Student: The target is a BIG2 domain-containing protein from an Actinomycetes bacterium, possibly just one domain of it. Its sequence is: MVEGRTIKAVTATGTCNLEVRTGTSVGYYPFYLGQGTQVVKQKIKKVKRGKPTSLTLKSNFGETIVYQSTSKRICTLVDNTLIGLTPGRCTITATAIGTDNYKEYKAKLGILITK

The starting design is a 72-residue minibinder: DYIIDIDVIVGKADFRFELFDKDGNEIAKLPFPINLDSPQPVLLRFVIPLEELEARGYKPEDLSYSLIIREN

Here is the predicted structure of the unmutated complex.
Amino acid sequence: MVEGRTIKAVTATGTCNLEVRTGTSVGYYPFYLGQGTQVVKQKIKKVKRGKPTSLTLKSNFGETIVYQSTSKRICTLVDNTLIGLTPGRCTITATAIGTDNYKEYKAKLGILITK
Amino acid sequence: DYIIDIDVIVGKADFRFELFDKDGNEIAKLPFPINLDSPQPVLLRFVIPLEELEARGYKPEDLSYSLIIREN
């Protein structure tokens, strides 16, 4: 809170800073950027049954994507490699950790397993 | 640094500041309105380090801001 006549000097330790100057007085107010959003480009929509297919390994920030099948009768994953077992809709989850600088990534994906 | 300079607020005023990305999402704000009561002109300088923008995937050319000043 800044009073209009006098502004105390404050050591800014945040990511951003507001400087308020009046005459010879200066005050500082830290404020912070919000976390960014991880982007994962996953273009694969259809996979032939039995064909090993590599899914995107890392987000735009370099975080490793962890995949898990939620339709284990239809498809399985070993690391980022998808293998279709039975024709149908393969449903999977994809996650990557967040940091102070960006939010965690969480997505649910559907991939069609074809014969 | 991405810098926003605002000159001259005299007397009593409240102000709020918000920063937005290319899509209009709020990516920063002052946590509450700042109240000023100054008989002299006031200079406001918002300083946003480029490295902090980069670490979060923001580009300075995509940014916009809203500054609302309400004189009392």

Where does it sit?

Tutor: Its fourth strand pairs with the target's strand from Asn17 to Arg21. Its side chains cover the target's Leu18 and Phe31, and its helix lies by the target's Leu33 and Asn101. Every structure and outcome here is computed, not measured.

Student: I'm worried F17I with E52F might wreck binding. Should I be?

Tutor: Yes, binding is predicted to worsen sharply. In the binder's second strand, Ile17 loses the contact Phe17 makes with the target's Phe31. In the helix, Phe52 meets the target's Gly14, and the whole pose shifts. Either swap could be responsible.

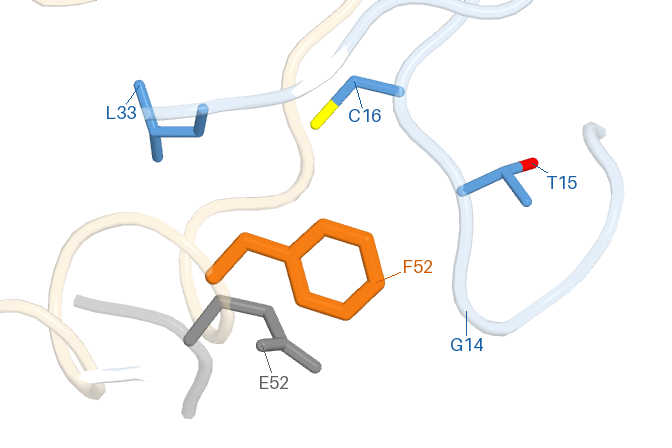
E52F by the target's Gly14, Thr15, Cys16 and Leu33, with the old side chain gray, the new one orange and target residues blue. These views use one predicted model apiece and draw its polar contacts as dashes; the description keeps to bonds found in a majority of the models.

Student: Would L43H make the binder better?

Tutor: Probably not; it looks unchanged. This fourth-strand position stops resting against the target's Arg21 but keeps its backbone hydrogen bond to it. That suggests the strand pairing matters more than the side chain. We keep the starting design.

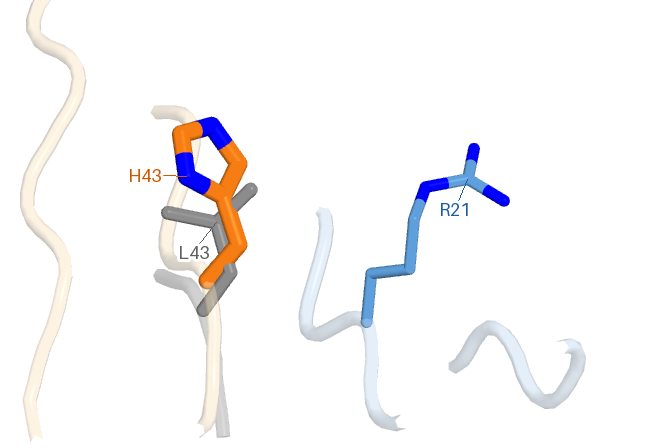
L43H beside the target's Arg21.

Student: Is E52L alone tolerated without loss of affinity?

Tutor: Yes, and predicted affinity even improves. Glu52 only grazes the target's Leu33, whereas Leu52 nestles against both Leu33 and Gly14. The binder's Arg56 also gains hydrogen bonds to the target's backbone at Leu33 and Asp100. A nonpolar side chain likely suits this patch better than a charge. This becomes the best design so far.

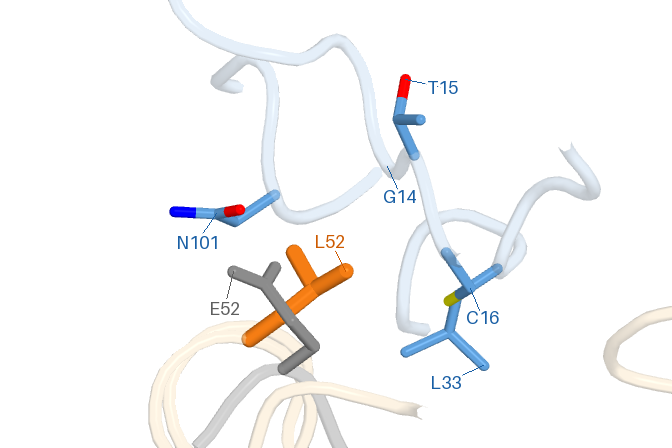
E52L among the target's Gly14, Thr15, Cys16, Leu33 and Asn101.

Student: After L44M, how well does this binder bind?

Tutor: Probably about as well as before. In the fourth strand, Leu44 touches the target's Val20, while Met44 touches Leu18 instead, and the binder's Leu36 takes over at Val20. One greasy contact seems to replace another, and Leu44 stays.

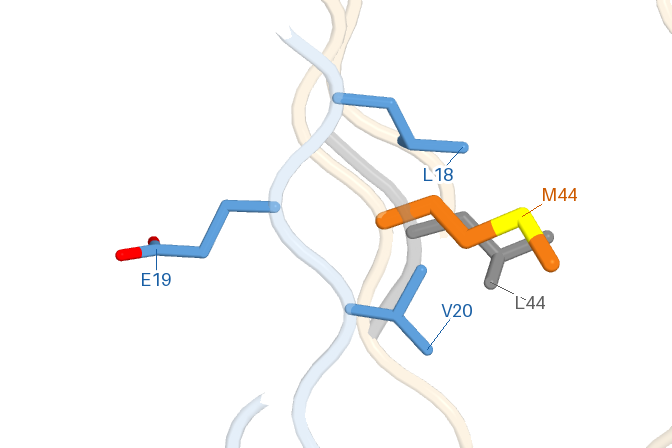
L44M near the target's Leu18, Glu19 and Val20.

Student: Should F15V be avoided?

Tutor: Not necessarily; it's predicted to be neutral. Phe15, in the second strand, reaches the target's Leu18, and the shorter valine falls out of contact. The binder's Leu44 picks up Leu18, which may compensate. The swap isn't kept.

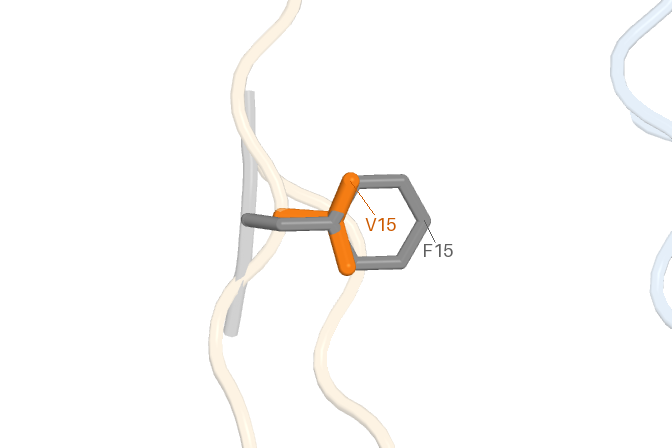
F15V, with the old binder laid onto the new pose and no target residue near enough to draw.

Student: Is R56K something I'd regret ordering, binding-wise?

Tutor: Probably; predicted binding gets worse. From the helix, lysine still touches the target's Leu33 and Asn101 and hydrogen-bonds to Asn101 and the Asp100 backbone, but it loses the bond to Leu33's backbone. Arginine's broad guanidinium group can probably bridge these loops better than a single amine can.

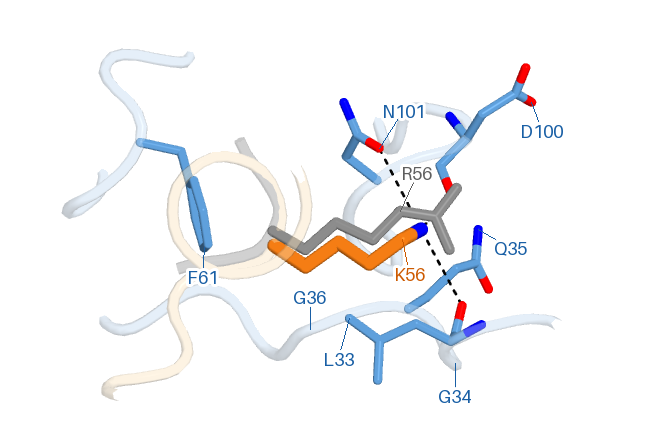
R56K amid the target's Leu33 to Gly36, Phe61, Asp100 and Asn101.

Student: Should I worry about L19N together with L43I?

Tutor: Yes, binding is expected to fall steeply, and no reliable complex emerges. The binder's Leu19 only brushes the target's Leu33, and Leu43 lies against Arg21. A polar asparagine might disturb the binder's own packing around its second strand, but the two swaps can't be separated.

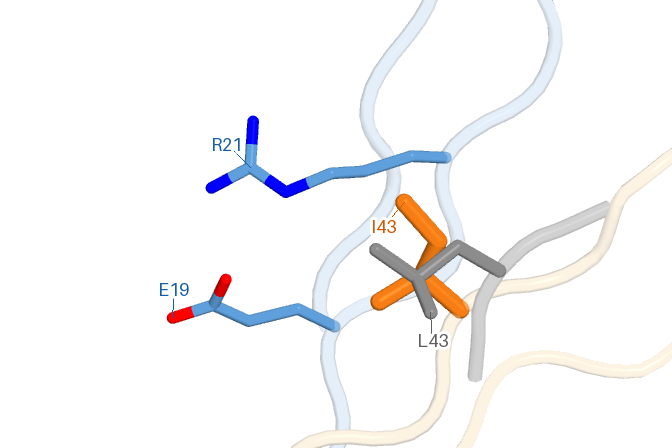
L43I laid onto the earlier pose, by the target's Glu19 and Arg21.

Student: Would R56L plus Y58E make the binder better?

Tutor: Probably not; it looks much worse, with no dependable placement on the target. Leucine can't make Arg56's side-chain hydrogen bonds. Tyr58, in the loop after the helix, leans on the target's Leu33 and bonds to the backbone of Gly34 and Gln35, and glutamate lacks its ring and reach. Either loss could matter.

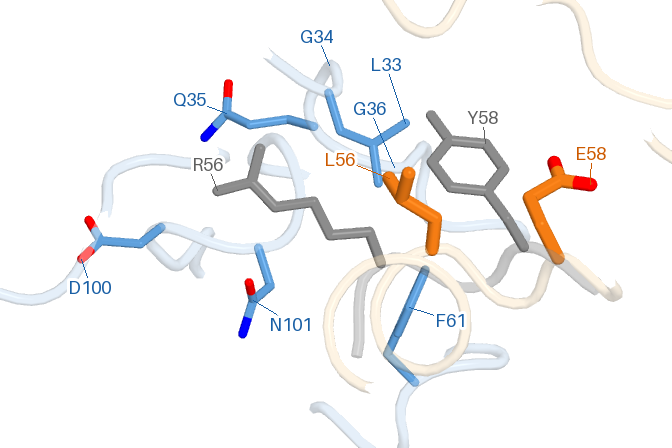
R56L and Y58E laid onto the earlier pose, near the target's Leu33 to Gly36, Asp100 and Asn101.

Student: Are L30F and A55S tolerated without loss of affinity?

Tutor: Yes, with predicted affinity unchanged. In the third strand, Phe30 keeps leucine's contacts with the target's Leu18 and Phe31 and adds Tyr29, though the binder's Ala28 loses touch with Phe31 and Leu33. Ser55 meets the target's Asn101 as alanine does. Gains and losses may cancel, and neither swap is kept.

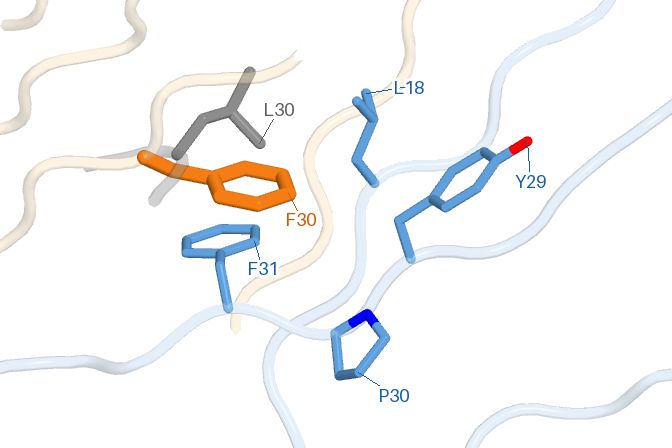
L30F against the target's Leu18, Tyr29, Pro30 and Phe31.

Student: How well does it bind after G57I?

Tutor: Probably about as well as before. Gly57, just past the helix, hardly reaches the target's Phe61, while isoleucine contacts both Asn60 and Phe61. Extra contact at this edge brings no predicted gain, so glycine stays.

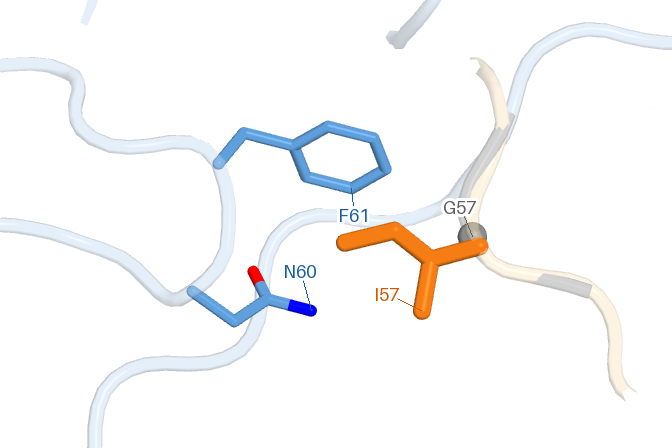
G57I beside the target's Asn60 and Phe61.

Student: Should L52P with L53P be avoided?

Tutor: Yes, predicted binding drops drastically, and the binder has no convincing position. Both leucines cover the target's Leu33, and Leu52 also meets Gly14. Proline has no backbone NH for helical hydrogen bonding, so adjacent prolines probably break the helix as well as removing that cover.

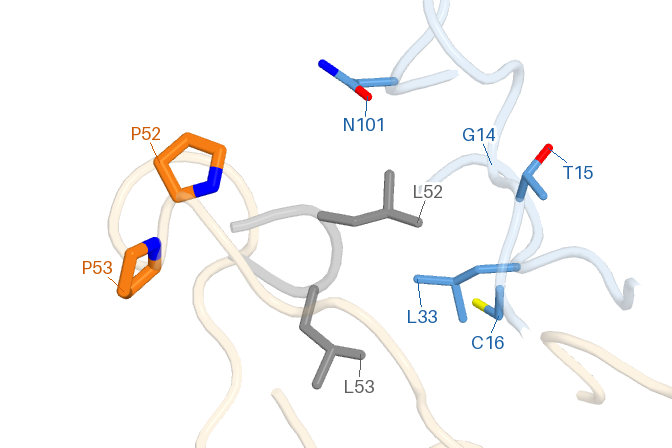
L52P and L53P laid onto the earlier pose, by the target's Gly14 to Cys16, Leu33 and Asn101.

Student: Would I regret ordering I48D with L53I?

Tutor: Probably; computed binding gets far worse, without a trustworthy pose. Ile48 ends the fourth strand against the target's Cys16 and Phe31, where aspartate would put a charge on a nonpolar surface. That is my suspect, but the beta-branched Ile53 could also unsettle the helix over the target's Leu33.

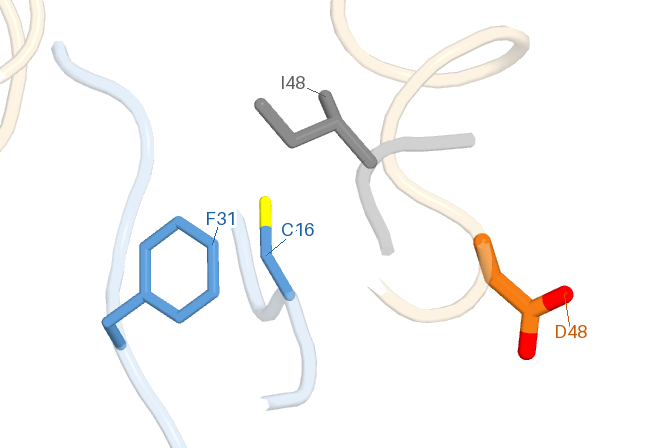
I48D laid onto the earlier pose, next to the target's Cys16 and Phe31.

Student: I'm worried about F46L with R56S. Should I be?

Tutor: Yes, binding is predicted to weaken greatly, and the docking becomes uncertain. Phe46, in the fourth strand, spans the target's Leu18 and Phe31, and leucine offers less surface. Serine is probably too short to bridge the loops as Arg56 does. Their separate effects are unknown.

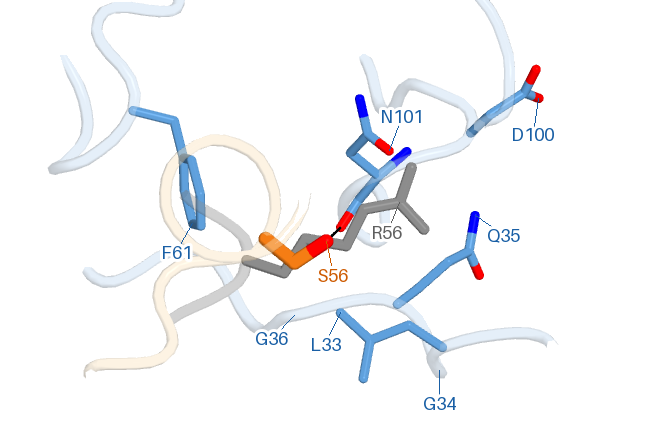
R56S near the target's Leu33 to Gly36, Phe61, Asp100 and Asn101.

Student: Would K29V and Y58T improve it?

Tutor: Probably not; the variant looks much worse. Lys29, in the third strand, only skims the target's Phe31 and Tyr32, and valine makes no lasting contact. Thr58 gives up tyrosine's hold on the target's Leu33, Gly34 and Gln35. That seems the larger loss, though it isn't isolated.

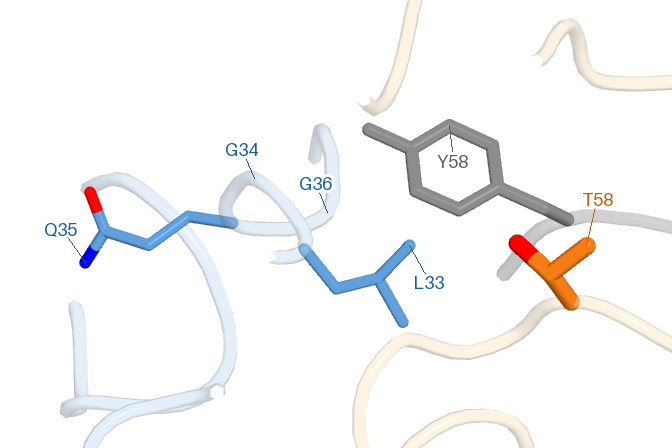
Y58T by the target's Leu33, Gly34, Gln35 and Gly36.

Student: Is L52Y tolerated without loss of affinity?

Tutor: No, much of the predicted affinity is lost. Tyrosine still touches the target's Leu33 but trades Gly14 for Thr15 and Cys16. The ring may be too bulky to settle where leucine does. That would fit the earlier Phe52 variant too, although it carries a second swap.

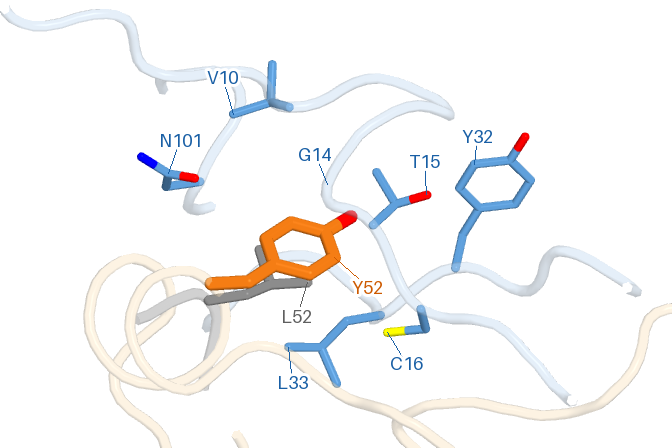
L52Y among the target's Val10, Gly14 to Cys16, Tyr32, Leu33 and Asn101.

Student: After L43H and I68P together, how well does it bind?

Tutor: Probably better than before, so this is now the best design so far. His43 keeps the backbone bond to the target's Arg21, and loop position 68 has no consistent target contact as either residue. Elsewhere, the binder's Leu30 and Phe32 gain the target's Tyr29, and Phe32 replaces Phe15 against Leu18. L43H looks neutral on the starting design, so Pro68 may act indirectly, but it is never tried alone and the contacts don't settle the cause.

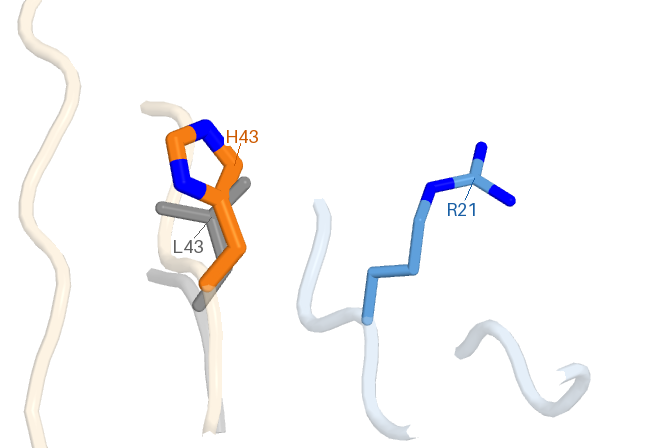
L43H next to the target's Arg21.

Student: Should L52Q be avoided?

Tutor: Yes, predicted binding drops sharply. Glutamine stays against the target's Gly14 and even hydrogen-bonds to its backbone, but it leaves the target's Leu33, as does the binder's Ile27. The new bond apparently can't repay the lost nonpolar contact.

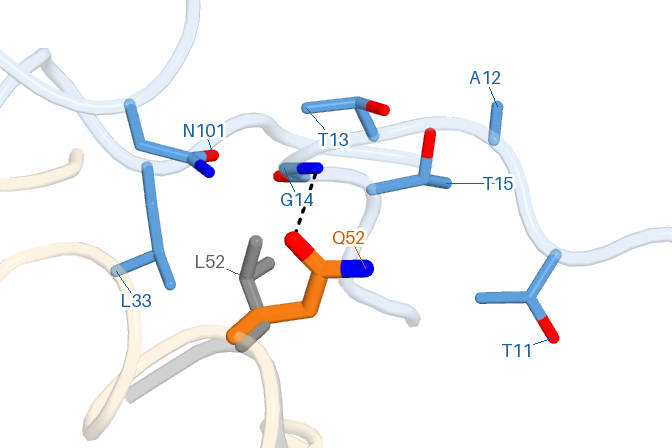
L52Q near the target's Thr11 to Thr15, Leu33 and Asn101.

Student: Which design comes out best overall?

Tutor: The one carrying E52L, L43H and I68P, predicted to bind far better than the start and with a confidently modelled interface: DYIIDIDVIVGKADFRFELFDKDGNEIAKLPFPINLDSPQPVHLRFVIPLELLEARGYKPEDLSYSLPIREN

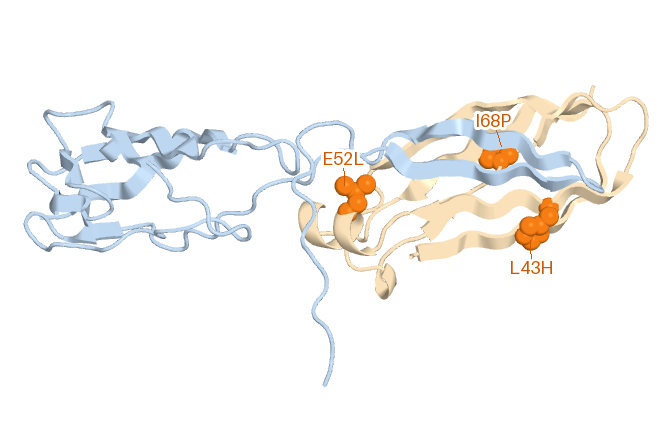
The final complex, with the target pale blue, the binder pale orange and side chains that differ from the start as orange spheres.

Student: So what does this target want from a binder?

Tutor: The predictions favor backbone pairing from binder positions 43, 45 and 47 to the target's Arg21, Glu19 and Asn17. Beside that, they favor nonpolar cover over the target's Leu18 and Phe31, supplied by the binder's Phe17, Leu30, Phe46 and Ile48, though their individual shares are unresolved.

Around the target's Leu33, they favor a medium-sized aliphatic side chain at binder position 52, with leucine the best tried, and arginine at 56 to hydrogen-bond across the target's loops. Leu53 and Tyr58 look worth keeping, on evidence from paired swaps only. Positions 15, 43, 44 and 57 each accept an alternative.

They disfavor bulky or polar residues at 52 and lysine at 56. Less certainly, they argue against prolines in the helix, a charge at 48, and shorter side chains at 56 or 58.